Reshaping a nanobody against a helix-turn-helix protein

The starting design is a nanobody that the modelling cannot place on its target with any certainty. That target is a helix-turn-helix domain protein from Gloeothece verrucosa, possibly just one domain of it. All structures and outcomes here come from computation, so every verdict on binding is a prediction that has not been measured.

Target sequence: MLLPIMTKDLRFICNLKQILEEKNLNQSELHRKSGVSMTTIRNLTSGAILERIDRGSTAKLLEALDCSFDQLYKIEWLEIED

Starting nanobody: EVQLQASGGGLVQPGGSLRLSCAASGIRGSIILMSWYRQAPGKQREVVATIFAGGSTLYQDSVEGRFTISRDMAKNTVYLQMNSLKPEDTAVYFCNAFSLDDAIEWYWGQGTQVTVSS

In silico complex, binder last:
């Protein structure tokens, strides 16, 4: 029986939901404060595992939330398909 | 033009140490993180360690406690201190950088060979 071959690489998990809760901000307030679209904010609060992140929205969120990149994104080494 | 140049590899006996360095030039934006990857013969490239602009670090379980990533912010240079080296650490080591500039880019350097053998 062959075991699957898995590799690991960096994936991004956005902490935006937790940050909003800590700062007592809702998604609409963040949209207005940051200029980031509601669609993007909803996706980033969904817990999705991201292969890529968007520079423009990330920069706007970091500024609006006054947080560092590593506070906004958790990076994990996750097993990925070859 | 962006260039990342990894250096410091070599041949070392098991239990030995090496210090890798990687200097980044030509990056126009803020460097968000820099990482070391390695690729052993016949295997896929894997991430070894990451350092963020805020100073936090992340290590692969197999190297934690033995390898230390650090940086010199003034020189846009990342280092990997590798202690207690084992034959399974044998690989080409690459650095990369992730930057917030006009494009979101992972910039890759040329690798440096690390060989751990008696």
């Amino acid at each position: 029986m062959l075991l699957p071959i898995m590799t690991k690489d960096l994936r991004f998990i956005c902490n935006l939901k937790q940050i909003l809760e800590e700062k007592n901000l809702n998604q609409s307030e963040l949209h207005r404060k940051s200029g980031v679209s509601m669609t993007t904010i909803r996706n980033l609060t969904s817990g999705a595992i991201l292969e890529r992140i968007d520079r423009g929205s990330t920069a706007k969120l970091l500024e609006a939330l006054d947080c560092s990149f590593d506070q906004l994104y958790k990076i994990e080494w996750l097993e990925i398909e070859d | 033009e962006v260039q990342l140049q990894a250096s410091g590899g070599g041949l070392v006996q098991p239990g030995g140490s090496l210090r890798l360095s990687c200097a980044a030039s030509g990056i126009r934006g803020s460097i968000i993180l820099m990482s070391w990857y390695r690729q052993a013969p016949g295997k896929q490239r894997e991430v070894v360690a990451t350092i963020f602009a805020g100073g936090s670090t992340l290590y692969q379980d197999s190297v934690e406690g033995r390898f230390t990533i650090s940086r010199d912010m003034a020189k846009n240079t990342v280092y990997l201190q590798m202690n207690s080296l084992k034959p399974e650490d044998t690989a080409v080591y690459f650095c990369n950088a992730f930057s917030l500039d006009d494009a979101i880019e992972w910039y890759w350097g040329q690798g440096t060979q690390v060989t751990v053998s008696s």

Residues are numbered sequentially along each chain, without an antibody numbering scheme. Substitutions are always in the nanobody, and each round is compared with the baseline, the best design up to that point.

What happens when T50D in CDR2 is paired with I104M in CDR3? The modelled interface deteriorates. The pair adds a negative charge and trades a branched hydrophobic side chain for a flexible one. Neither design has a reliable position on the target, so contacts cannot explain the decline.

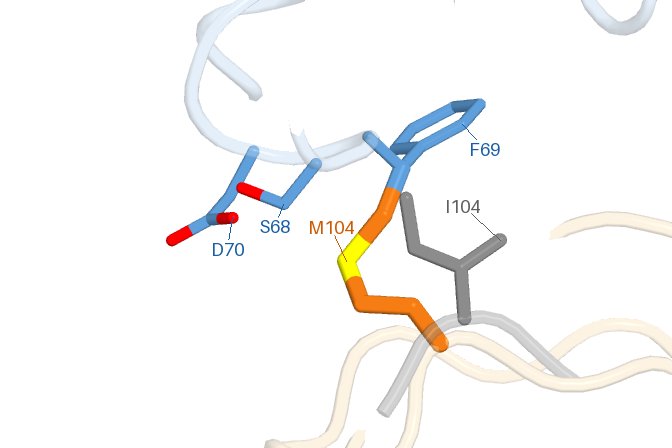
I104M is shown in an overlay near target S68, F69 and D70, with the old side chain gray, the new one orange and target residues blue. Dashes in these pictures mark polar contacts in a single prediction; the text goes by what most predictions agree on, which may be fewer bonds.

How does L33Y+L58F+Y59V+F98L, spread over all three CDRs, compare? It is expected to reduce affinity. Aromatic rings arrive at 33 and 58 and leave 59 and 98. The binder still finds no definite orientation, and no single exchange can be blamed.

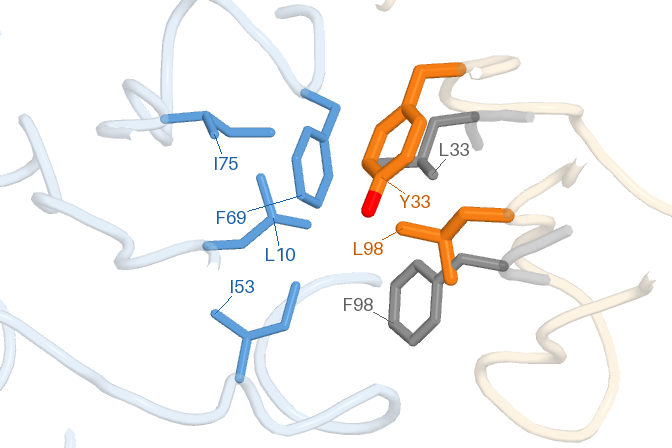
L33Y and F98L are shown with target L10, I53, F69 and I75.

What comes of L58M+I104E? Predicted affinity stays about the same. Position 58 remains hydrophobic while 104 becomes acidic, but with the placement still uncertain, this says little about what either position prefers. The starting design remains the baseline.

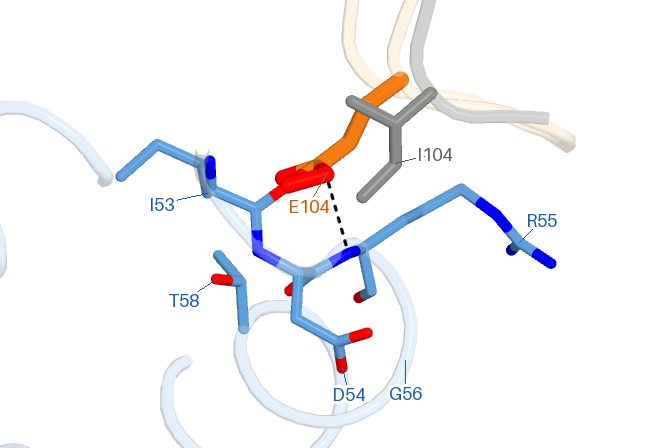
I104E appears beside target I53, D54, R55 and T58.

Does S35R+F52R+Y59W+I104Y change the picture? The modelled interface gets worse. The round adds positive charges in CDR1 and CDR2 and enlarges the side chains at 59 and 104, yet no dependable binding mode emerges from which to read a cause.

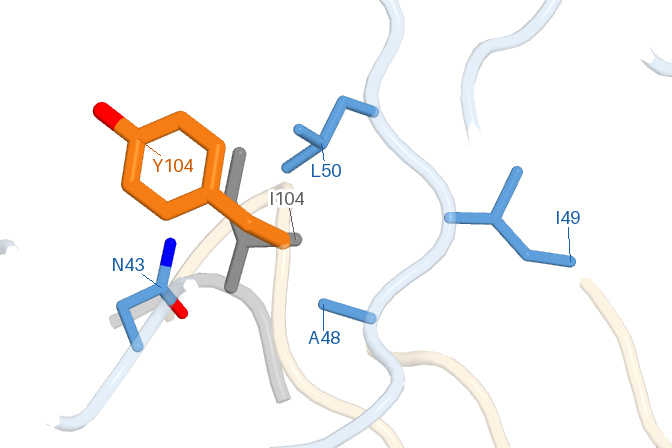
An overlay shows I104Y near target N43, A48, I49 and L50.

What about F52P+L58V, both in CDR2? This pair is expected to lower affinity. Both side chains shrink, and proline also restricts the backbone. The complex remains too uncertain to say whether either effect matters.

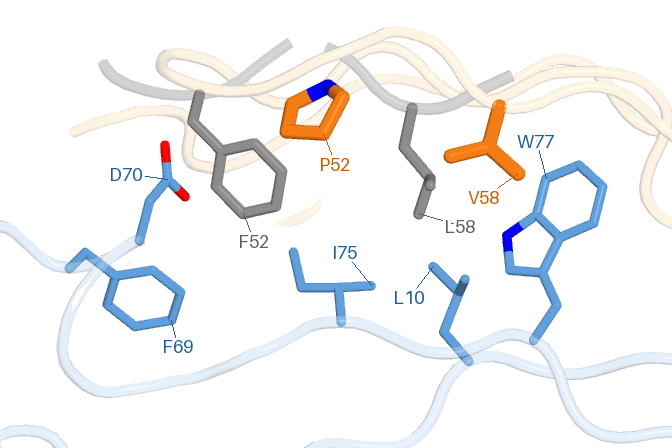
F52P and L58V are drawn with target L10, F69, I75 and W77.

How does CDR3 respond to L100E+D102G? The modelled interface deteriorates. An acid replaces a hydrophobic side chain at 100, and glycine removes an acid and frees the backbone at 102. There are again no trustworthy contacts to interpret, and the starting design stays in place.

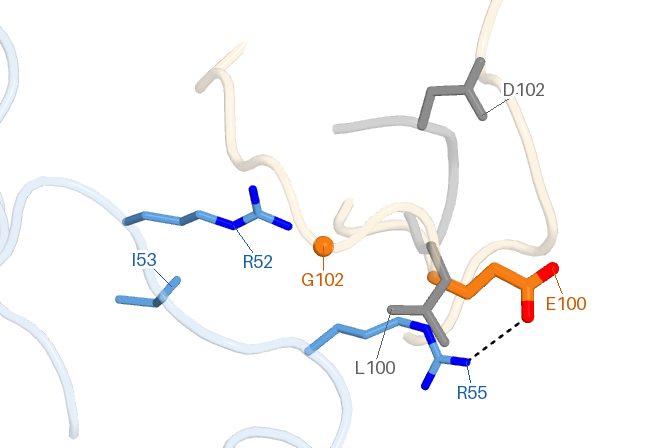
L100E and D102G are overlaid near target R52, I53 and R55.

What follows from F52Y in CDR2 together with L100F in CDR3? The pair is expected to enhance affinity, and it becomes the baseline. The nanobody now takes up a defined position. Its Y52 forms a hydrogen bond with the backbone of I75 in a target strand, while F100 rests against the target's helical residues R55, T58, L62 and F69.

Both contacts make chemical sense. Tyrosine supplies a hydroxyl that phenylalanine lacks, and a phenyl ring offers a broader surface than leucine to a largely hydrophobic patch. Because the substitutions arrive together, neither can take the credit alone.

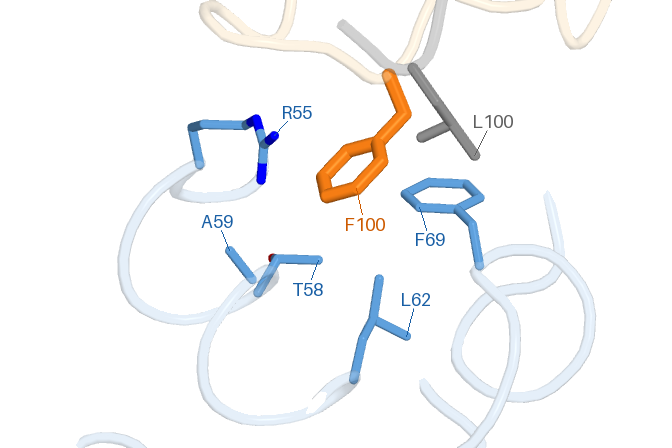
An overlay shows L100F among target R55, T58, L62 and F69.

How does this baseline take L33N+F98T+F100L+I104T? The modelled interface deteriorates sharply, and the defined position is lost. In the baseline, binder L33 lies against target L10 and I75, binder F98 against target F12, F69 and I75, and binder I104 against target I53, D54 and R55. All three become polar, while 100 gives up its ring. Stripping away so much hydrophobic surface probably explains the loss, though each position's share is unknown.

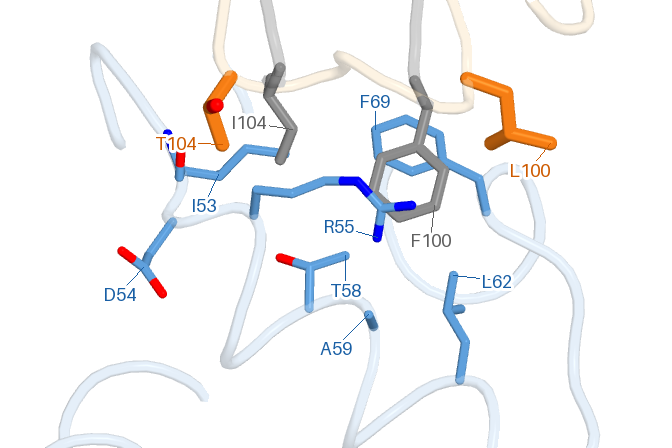
F100L and I104T are overlaid near target I53, R55, T58, L62 and F69.

What is the effect of S35Y in CDR1 with D101Q in CDR3? A large drop in affinity is expected, and the binder can no longer be placed reliably. Its S35 only grazes target L10 in the baseline, and a tyrosine may be too big for that space. Binder D101 makes a backbone hydrogen bond to target R55. Glutamine could in principle keep that bond, but losing the charge may alter the loop or its attraction to the arginine.

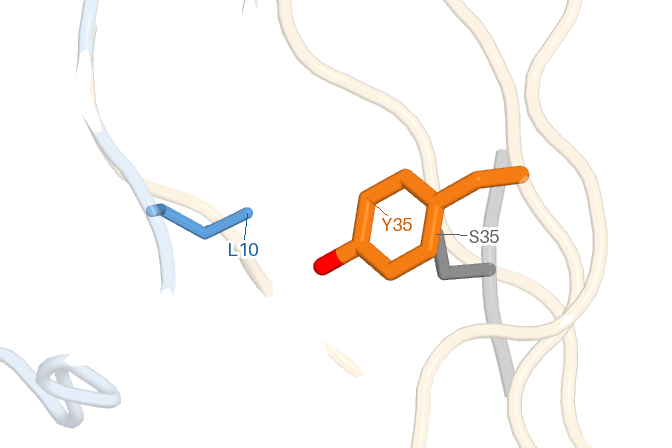
S35Y is shown next to target L10.

Where does S35R+T50S+L58W+Y59L lead? The modelled interface becomes far worse, with no settled orientation. Three of these substitutions surround target W77: in the baseline, binder T50 both hydrogen-bonds to it and presses against it, L58 lies alongside, and Y59 brushes it. Serine keeps the hydroxyl at 50 but drops a methyl, while tryptophan adds bulk at 58. Disturbing that fit could be the cause, as could another large residue at 35.

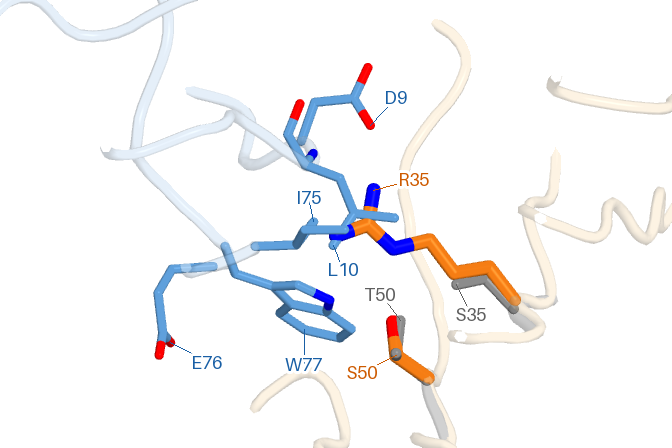
An overlay shows T50S and S35R with target D9, L10, I75 and W77.

How do L33V in CDR1 and W106Y in CDR3 fare together? They are expected to reduce affinity greatly, and the binding mode becomes uncertain. In the baseline both positions touch target L10, with binder L33 also reaching target I75 and binder W106 reaching target F12. Valine may be too short, and tyrosine's hydroxyl may sit poorly on this nonpolar strand surface. Chemically similar replacements need not preserve a fit.

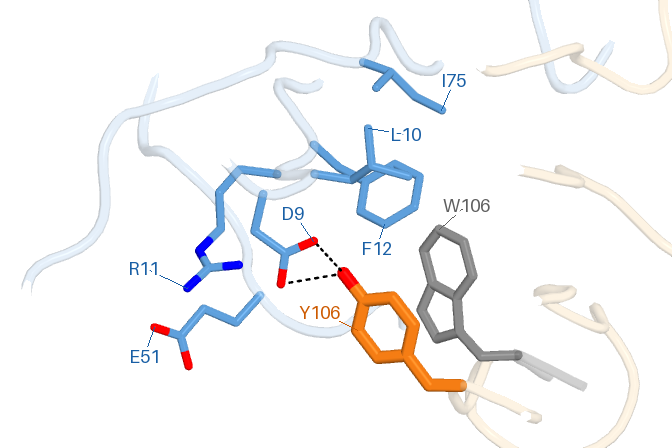
W106Y appears with target L10, F12 and I75.

What does I32L in CDR1 plus L58K in CDR2 do? The modelled interface improves, and both substitutions are carried forward. Binder L32 meets target F69, as isoleucine did, and binder K58 takes over leucine's contact with target W77. Lysine can suit such a site because its hydrocarbon stem can lie along an aromatic ring while its charge stays near water.

Elsewhere, binder D102 gains a backbone hydrogen bond to target R55 and binder W106 reaches target I75, while binder L33 lets go of target L10. The gain may therefore reflect a small resettling of the whole interface, which cannot be assigned to either substitution.

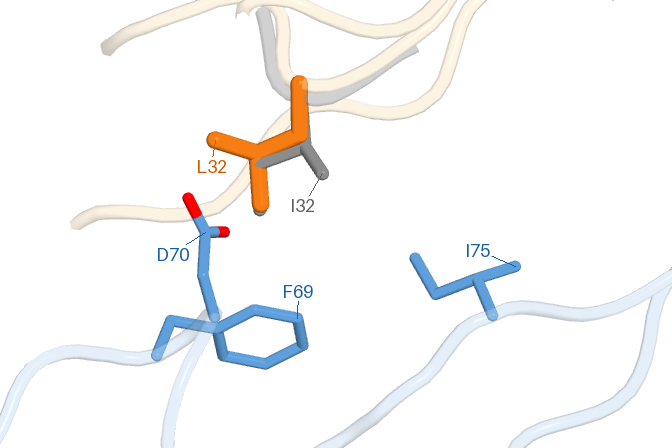
I32L is drawn beside target F69, D70 and I75.

What results from R28T+L32I+A103D+W106F? Predicted affinity falls. Binder position 28 has no lasting contact in either form, I32 still meets target F69, and D103 skims target R55 just as alanine did, with no salt bridge evident. Binder F106 keeps target L10 and F12 but no longer reaches I75. That is the visible loss, although the return to isoleucine or the new acid could equally be responsible.

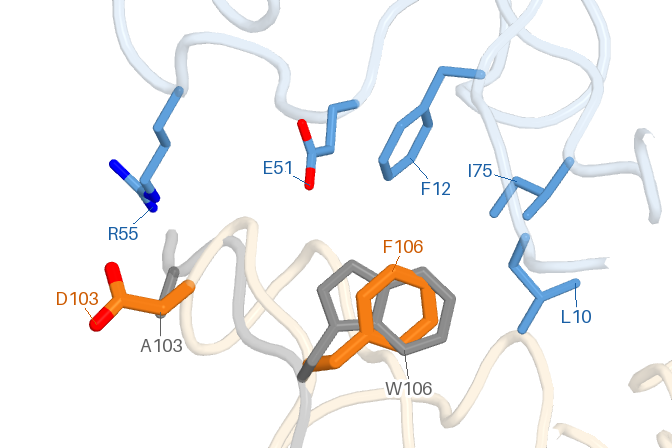
W106F and A103D are shown with target L10, F12, R55 and I75.

What happens with S30I in CDR1 and G54D in CDR2? The modelled interface deteriorates. Neither position engages the target consistently before or after, and binder V47 even gains a backbone-to-backbone hydrogen bond with target K8. The contacts do not explain this result. An exposed isoleucine or the loss of a flexible glycine might affect the loops themselves.

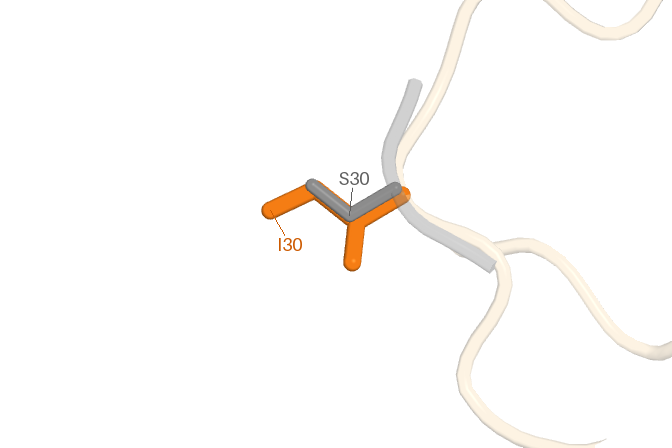
S30I is shown with no target residue near enough to draw.

How does S35N+T50R+F98L+I104V measure up? It is expected to reduce affinity severely, and the binder loses its defined placement. Arginine is far longer than the threonine fitted against target W77. Leucine removes the ring that spans target F12, F69 and I75, valine shortens the side chain facing target I53 and R55, and asparagine adds bulk near target L10. Any of these could contribute.

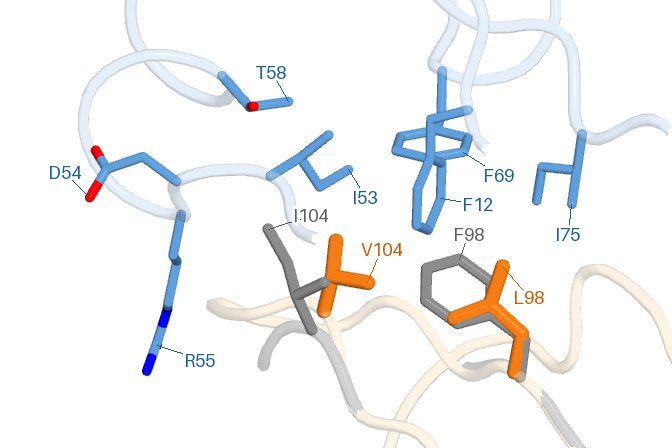
F98L and I104V are overlaid near target F12, I53, R55, F69 and I75.

What does the CDR2 pair T50I+K58L bring? The modelled interface deteriorates greatly, leaving no reliable orientation. Both positions contact target W77 in the baseline. Leucine at 58 was compatible with a defined complex in an earlier baseline, so suspicion falls mainly on T50I. Isoleucine is branched like threonine, but it is larger and lacks the hydroxyl needed for a side-chain hydrogen bond.

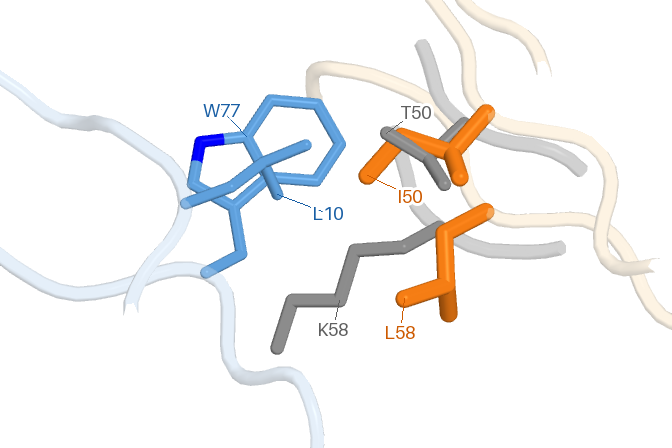
T50I and K58L appear with target L10 and W77.

What is the outcome of S35G+A103G? These two glycines are expected to reduce affinity, although the binder stays in place. Position 35 loses its faint contact with target L10, which binder L33 and T50 now touch. G103 still skims target R55, but neighbouring binder D102 loses its backbone hydrogen bond to that arginine. A more flexible CDR3 is one plausible cause.

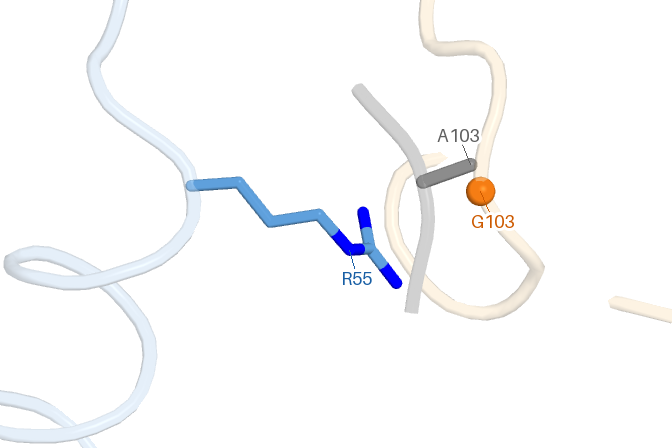
A103G is shown beside target R55.

How does the design respond to Y52D+A103P? The modelled interface is much worse. Binder Y52 both lies against target I75 and hydrogen-bonds to its backbone, whereas the short, charged D52 makes no lasting contact. P103 remains at the fringe of target R55, but binder D102 loses its bond to that residue and binder F100 leaves target T58, perhaps because proline reshapes the loop. New framework contacts, from binder Y37 to target L10 and from binder V47 to target K8 and D9, do not make up the difference.

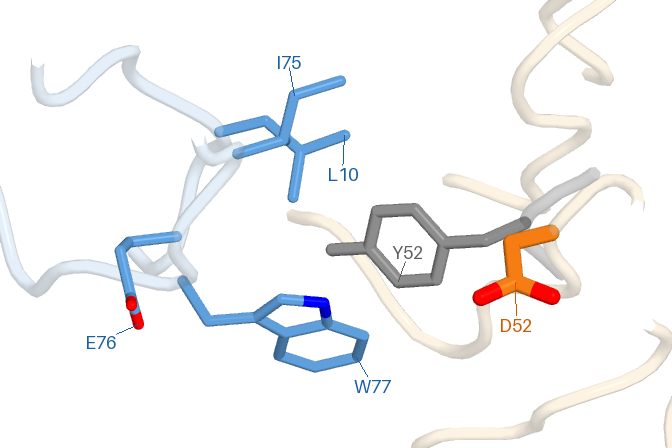
Y52D is drawn with target L10, I75, E76 and W77.

What comes of Y59L+S99A+I104L+W106F? The set is expected to enhance affinity, and all four substitutions are kept. Binder L104 holds on to target I53 and R55 and also reaches T58, which binder F100 releases. Leucine branches farther from the backbone than isoleucine, which may suit this spot. Binder F106 covers target L10 and F12 without reaching I75, L59 only brushes target W77, and position 99 stays out of steady contact. Framework residue V47 gains a backbone hydrogen bond with target K8 and a contact with target D9.

No substitution is isolated here. Y59L and W106F both appeared in losing rounds, and the V47 bond also formed in weaker designs, so none of them guarantees a gain.

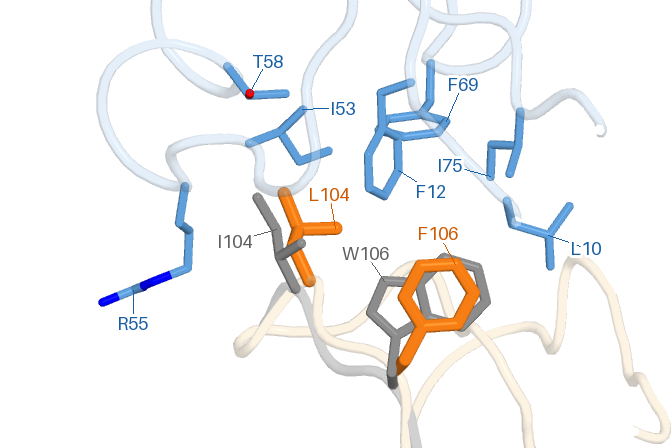
W106F and I104L are shown among target L10, F12, I53, R55 and T58.

This last baseline is the best design overall, carrying I32L+F52Y+L58K+Y59L+S99A+L100F+I104L+W106F. Its predicted binding is far better than that of the start, although confidence in the modelled interface is only moderate.

Final nanobody: EVQLQASGGGLVQPGGSLRLSCAASGIRGSILLMSWYRQAPGKQREVVATIYAGGSTKLQDSVEGRFTISRDMAKNTVYLQMNSLKPEDTAVYFCNAFAFDDALEFYWGQGTQVTVSS

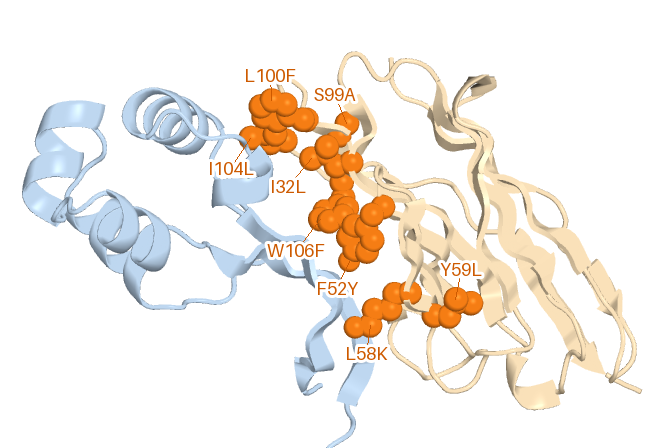
The whole final complex is shown with the target pale blue, the binder pale orange and side chains that differ from the start as orange spheres.

On this target, the predictions favor broad hydrophobic coverage of both strands and helices. Binder F98 spans target F12, F69 and I75, and binder F100 covers target L62 and F69. Leucines at binder positions 32, 33 and 104 meet target F69, the L10 and I75 patch, and the I53, R55 and T58 patch, respectively. At 106, phenylalanine or tryptophan can cover target L10 and F12.

Around that core, the predictions favor well-placed hydrogen bonds: tyrosine at 52 for the target's I75 backbone, threonine at 50 for target W77, and a CDR3 shape that presents the D102 backbone to target R55. Binder K58 and framework Q60 flank target W77. The framework also contributes through Y37 bonding to target D9, V47 pairing with the target's K8 backbone, and Q44 touching target D82.

The predictions disfavor designs that shrink the core side chains or make them polar, replace S35 or T50, lose the tyrosine at 52, or put glycine, proline or aspartate at 103. Since every round combines substitutions, these preferences are firmer as a pattern than at any one position.